# Shaping a nanobody against SsgB

The target is SsgB, a sporulation-specific cell division protein from Streptomyces. Every structure and binding change here is computed, with nothing measured at the bench.

Target sequence: MPRPSTGAVNAELRALLVMPDGSVVPVSTRLGYRPDDPYAVRATFRLGGDRSVEWFFARELLRAGLLQPVGIGDVRLRPARHDGQHMVQIVLTPPAGRADLMFPWPVVTEFLQRTDAVVSPGTEHVHVDLDTQLMHLLAEH

Starting nanobody: QVQLVESGGGLVQAEGSLRLSCLVSGDISGFIAMGWYRQAPGKQREFVARIYYNGPTSYADSVRGRFTISKDNSKKTLYLQMGSLQPEDTAVYYCRLTAYGSYWGQGTQVTVSS

Predicted complex (target, then binder):
């Protein structure tokens, strides 16, 4: 029996895909967060028709990228500006090619604040293995 | 480029044990999670177990207490120790690595006879 997801957080936004020629293409995007997968943020990009692409980001990496340039592996994030709007830029450099995206900074910030309200930073482990965490708690009392 | 290769599947009697391995090649810095999924004939692929970059694990309810996920960073290998196997555990088991996107192995068949 699948466990129902409570406390899921979603936000809709329009990401900007930066094309190789420097032009930008808006992409309808949904950010998702589930307490039963508490370390990850899911981004779903709608590409037209029924096609979509899912990417995942560590919640802590996304949070850090709102404040300063950060990166690990093929993923780089930083605060940025586009046409006077505060953005967070995400650059992916997988072997198949580079992707350059910008998300509205205020939307991502508010989304992360909502995720923190359902799973506080530092308490993620409680949400992935409740039976193990309950055993640890009981053993200490 | 990241590649995942599963091994360790096979035929086992009910109540038996198997250990699956997934060898990871390529740069995996920045991964969020590694995990196992399975697909029985005529069914949708389902989550089995996951281990996050910082150590915590998660299991599907159907395998909790019977399966253990672990990794060996020095060997770049993900493991699934399966115990108390039942015929309903029969499936192709897939290794998955999640970073910005997902990488999947080709799968390894596990068959549990009654």

The starting design engages SsgB with all three binding loops. I32 in CDR1 and T98 in CDR3 rest on the strand carrying target F56, while Y100 makes a backbone hydrogen bond to it. CDR2 lies across target D37, Y39 and E60.

Numbering runs sequentially along each chain, without an antibody scheme. Residues belong to the nanobody unless marked as the target's.

## The loops around target Y39 and F56

What does P56->V do in CDR2, where the proline leans on target Y39?

Prediction: The variant outperforms the start in silico and becomes the parent sequence, the base for further mutations. Valine keeps that contact and also reaches target H125 and V128, so its branched side chain probably fills this patch better.

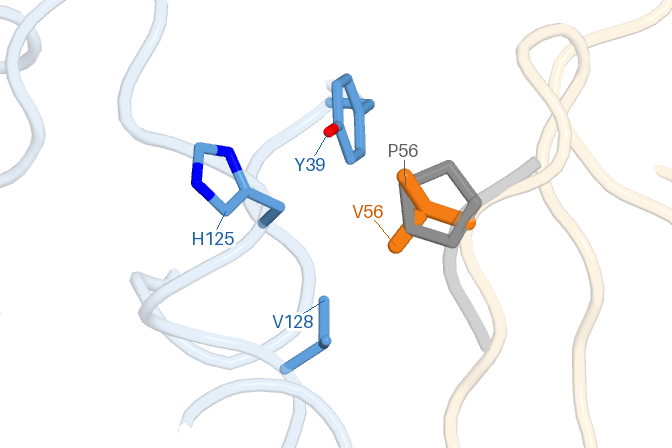
P56->V beside target Y39, H125 and V128, with the old side chain gray, the new one orange and target residues blue. Throughout, dashed lines are the polar contacts of just the one model drawn; the discussion ignores those that don't recur across predictions.

How does S29->M fare in CDR1, where serine grazes target I72 and G73?

Prediction: It is expected to impair binding and is dropped. Methionine only skims target G73 and D74, likely leaving a greasy side chain exposed. A new hydrogen bond from R64 to target T132 does not compensate.

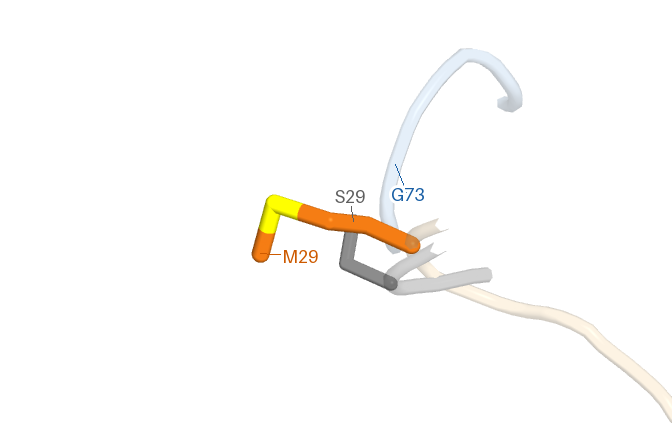
S29->M near target G73.

What about I32->V, Y100->F and G101->S together? I32 lies against target F56, F57 and A58, Y100 meets target L92 and P94, and G101 brushes target E54.

Prediction: The trio underperforms in silico, so the parent sequence stays. V32 trades target A58 for A40, F100 trades target P94 for W55 and V75, and S101 remains marginal. V56 also leaves target V128. No single mutation can be blamed.

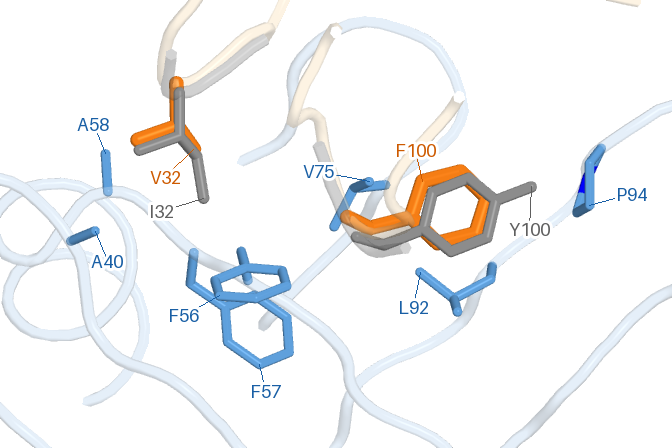
Y100->F and I32->V among target A40, F56, F57, A58, V75, L92 and P94.

## CDR3 along the target strand

A99 makes only glancing contact with target F56. What follows from A99->K?

Prediction: Binding is predicted to improve, and lysine joins the parent sequence. It forms a salt bridge with target D74, which also gains a hydrogen bond from Y100. Pairing a long, positive side chain with this acidic loop residue is the likely benefit.

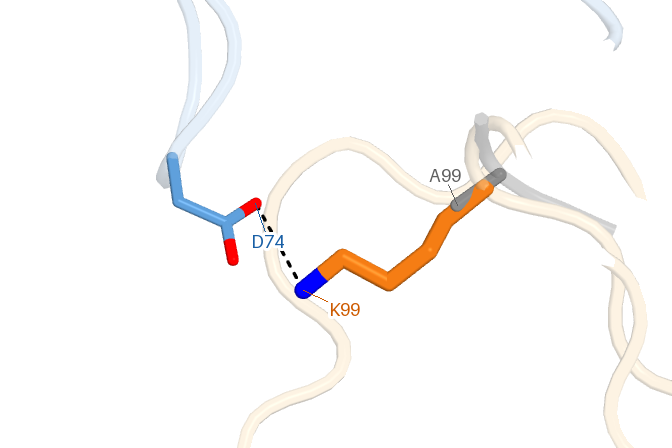
A99->K with target D74.

T98 sits against target F56. Does T98->V matter?

Prediction: It is tolerated in silico, without a gain, and is not kept. Valine replaces threonine's hydroxyl with a methyl and covers the same ring, while V56 regains target V128.

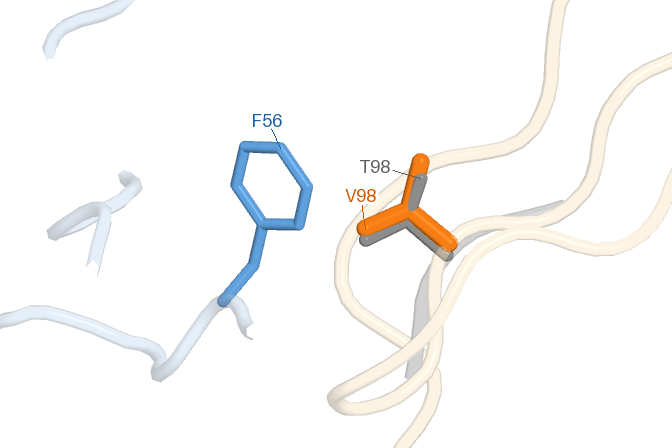
T98->V at target F56.

And if T98->V comes with A33->S and G101->R? T98 touches target F56, A33 has no lasting partner, and G101 skims target E54 and W55.

Prediction: This combination is predicted to be advantageous, and all three mutations enter the parent sequence. S33 still has no steady contact, V98 stays on target F56, and R101 merely brushes target E54 and F56. Y100 even loses its links to target D74 and V75. The contacts do not explain the gain.

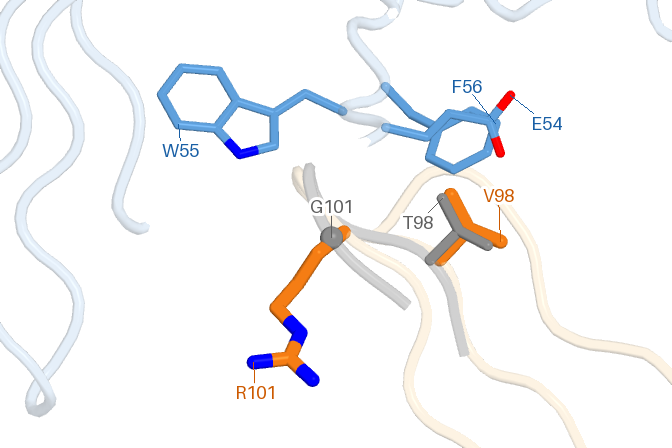
G101->R and T98->V alongside target E54, W55 and F56.

Does V98->I change things, given that valine already rests on target F56?

Prediction: Computed binding holds level, so valine stays. Isoleucine meets the same ring, and its extra carbon finds no new partner.

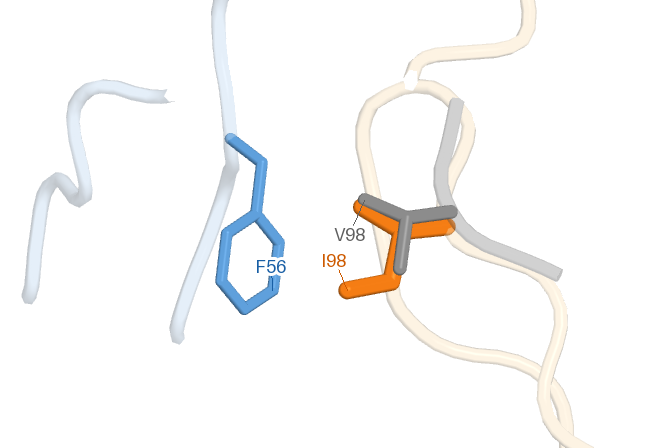
V98->I against target F56.

Y100 nestles among target W55, L92 and P94, with its backbone bonded to target F56. What does Y100->F do alone?

Prediction: The swap is predicted to be tolerated, and tyrosine is retained. Phenylalanine preserves all these contacts, suggesting the hydroxyl is dispensable. That hints at I32->V or G101->S behind the earlier trio's loss, although the parent sequence has since changed.

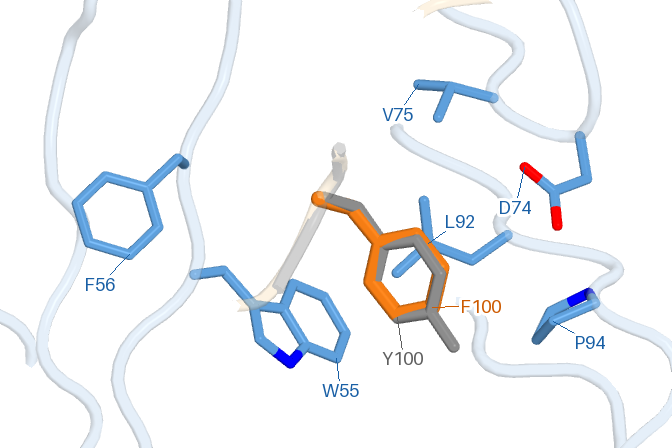
Y100->F amid target W55, F56, D74, V75, L92 and P94.

## CDR2 and the CDR1 rim

What happens when S33->A, V56->P and V98->T restore the starting residues? S33 has no stable contact, V56 touches target Y39 and H125, and V98 meets target F56.

Prediction: The result is a predicted loss, and the variant is discarded. A33 and T98 behave like the residues they replace, but proline gives up target H125, and N54 loses its hydrogen bond to target Y39. Position 56 is a plausible culprit, given its effect alone, though the others may contribute.

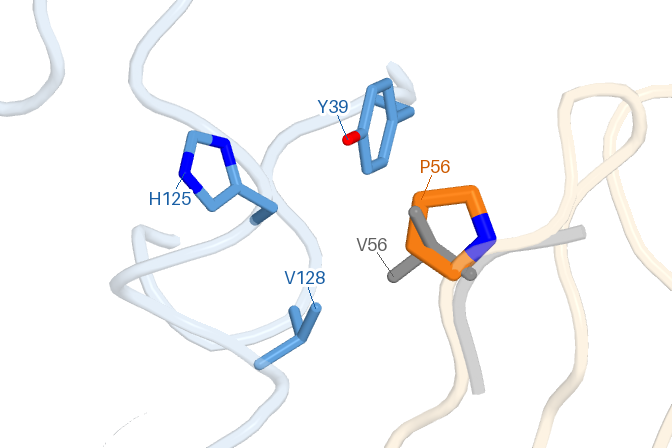
V56->P near target Y39, H125 and V128.

Y53 lies against target Y39 and E60, hydrogen bonding to the latter. How does Y53->F compare?

Prediction: It ties with the parent sequence in silico and is not adopted. Phenylalanine keeps target Y39 but lets go of target E60. The hydrogen bond seems to add little, perhaps because water can replace it.

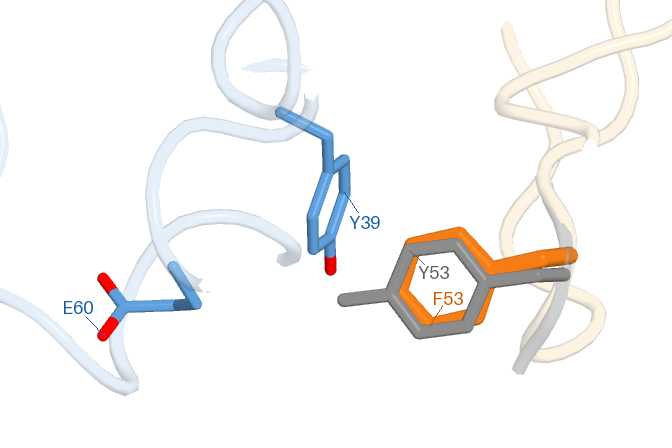
Y53->F with target Y39 and E60.

R50 forms a salt bridge with target D37. What comes of R50->H?

Prediction: The mutation is predicted to be damaging, so arginine stays. Histidine, shorter and mostly uncharged, hardly reaches target D37. Losing that charge pair is the likely cost, though the bonds from N54 to target Y39 and from D61 to target R3 also disappear.

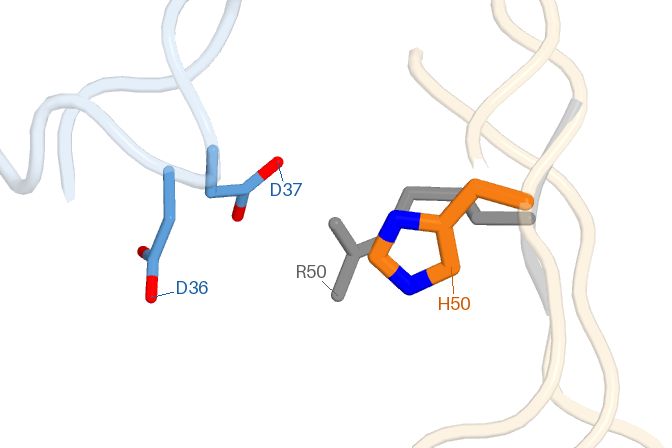
R50->H beside target D36 and D37.

S29 now makes faint contact with target G73. What about S29->T?

Prediction: Modelled binding is essentially unchanged, and serine remains. Threonine sits more snugly on target G73 without evident benefit. Being small, it may fit this rim more easily than methionine.

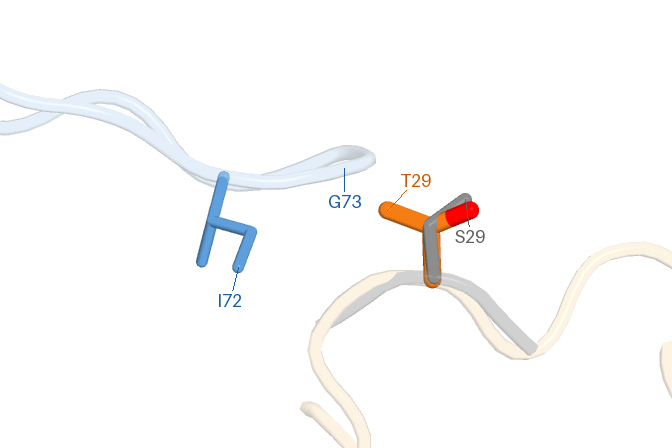
S29->T next to target I72 and G73.

## The hydrophobic center and its borders

How do V56->P, V98->T and Y100->H fare together? V56 touches target Y39 and H125, V98 touches target F56, and Y100 spans target W55, L92 and P94.

Prediction: A large predicted loss rules the variant out. H100 keeps the backbone bond and target L92 but loses target W55 and P94. P56 exchanges target H125 for V128, T98 stays on target F56, and Y53 disengages. A smaller, more polar ring at 100 may compound the cost of proline, but its effect is not isolated.

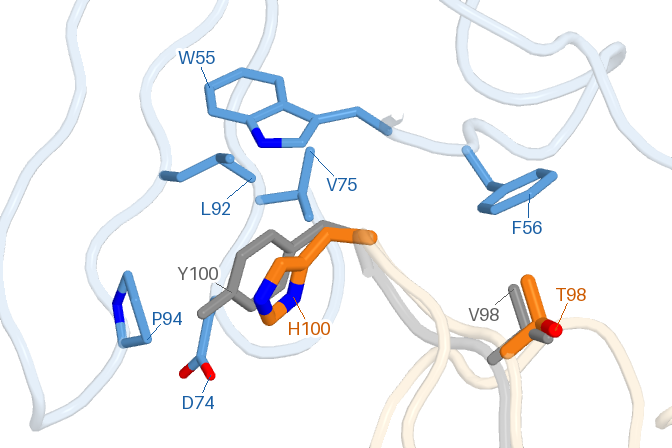
Y100->H and V98->T among target W55, F56, D74, V75, L92 and P94.

What if Y100->I removes the ring that lies among target W55, L92 and P94?

Prediction: The change is neutral in silico, and tyrosine stays. Isoleucine holds the backbone bond and contacts target W55, V75 and L92. This site appears to accept hydrophobic bulk whether aromatic or not.

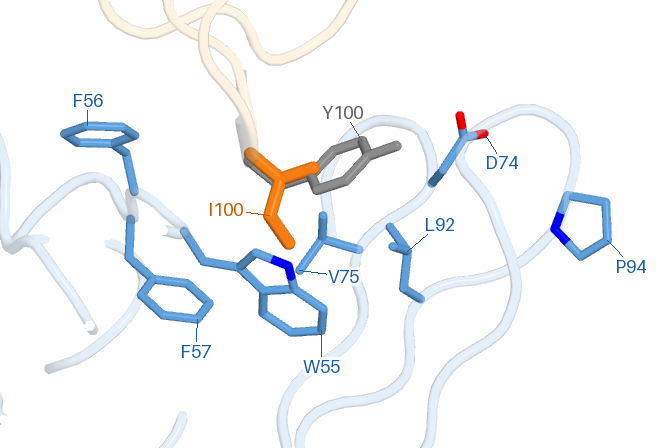
Y100->I amid target W55, F56, F57, D74, V75, L92 and P94.

R101 lightly brushes target E54 and F56. Does R101->I make a difference?

Prediction: It is predicted to be tolerated, leaving the parent sequence as it is. Isoleucine only grazes target E54, W55 and F56, so a positive charge here seems unnecessary.

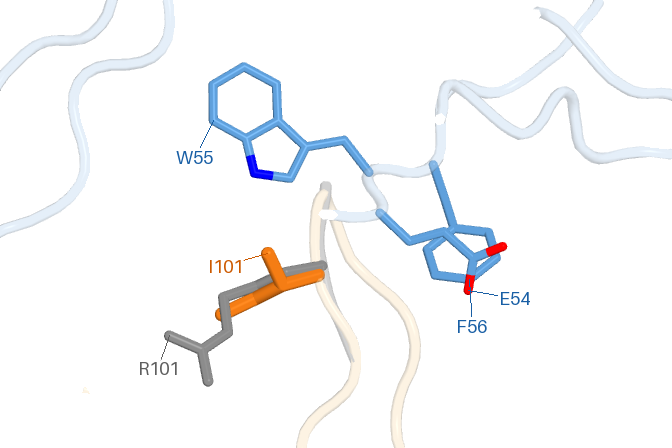
R101->I alongside target E54, W55 and F56.

I32 rests on target F56, F57 and A58. How does I32->M do?

Prediction: Methionine underperforms in silico and is dropped. It keeps those contacts and adds target A40, but Y53 slips off target Y39 and D61 loses target R3. Isoleucine's stiffer, branched shape may seat the loops better.

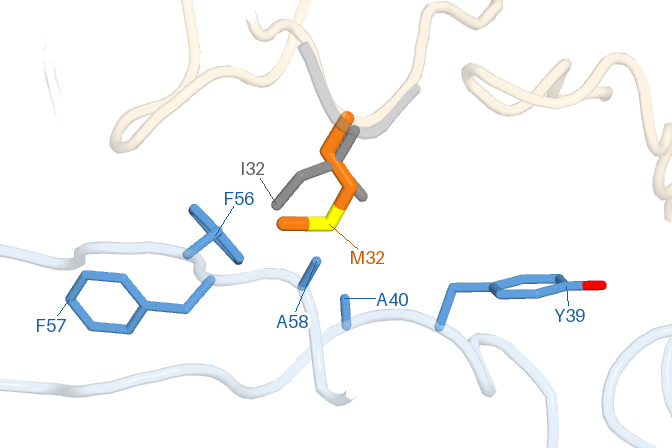
I32->M with target Y39, A40, F56, F57 and A58.

What does Y53->V do, replacing the tyrosine that engages target Y39 and E60?

Prediction: Computed binding stays about the same, and the mutation is not carried forward. Valine makes no lasting contact, and N54 no longer leans on target Y39. Even the ring at 53 appears optional.

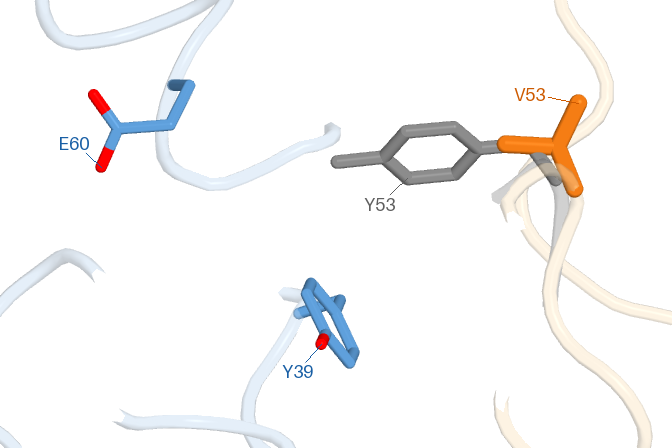
Y53->V near target Y39 and E60.

What results from G30->S, V56->P and K99->R? G30 skims target I72, V56 meets target Y39 and H125, and K99 pairs with target D74.

Prediction: The set is predicted to impair binding and is not kept. S30 settles against target I72 and R99 maintains the salt bridge, while P56 again swaps target H125 for V128. Proline is a reasonable suspect, since every variant restoring it falls behind, though always alongside other mutations.

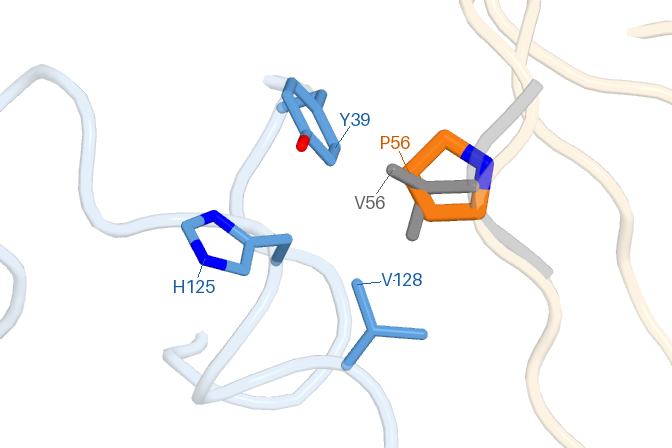
V56->P beside target Y39, H125 and V128.

## The interface as a whole

The best design carries A33->S, P56->V, T98->V, A99->K and G101->R. It far outperforms the start in silico, and its interface is modelled with confidence.

Final nanobody: QVQLVESGGGLVQAEGSLRLSCLVSGDISGFISMGWYRQAPGKQREFVARIYYNGVTSYADSVRGRFTISKDNSKKTLYLQMGSLQPEDTAVYYCRLVKYRSYWGQGTQVTVSS

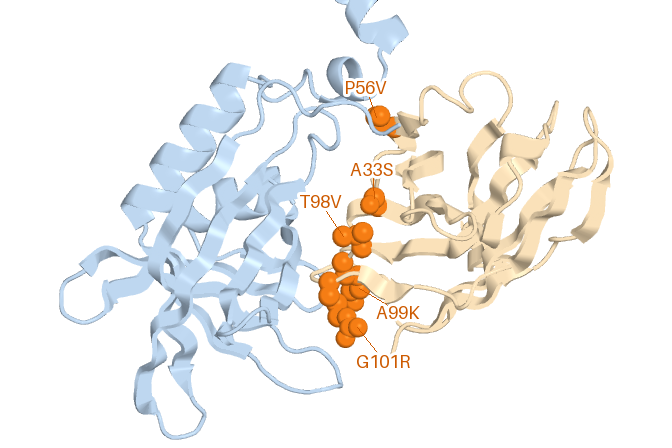
The final complex, with SsgB pale blue, the nanobody pale orange and side chains that differ from the start as orange spheres.

The predictions favor a hydrophobic center around target F56, flanked by charge pairs. That means isoleucine at 32, valine or isoleucine at 98, and a bulky hydrophobe at 100 with its backbone bonded to the target strand. R50 serves target D37, K99 serves target D74, and valine at 56 spans target Y39 and H125. Positions 53 and 101 look permissive.

They argue against proline at 56, histidine at 50, and methionine at 29 or 32. Histidine at 100 is also suspect, though it appears only in combination.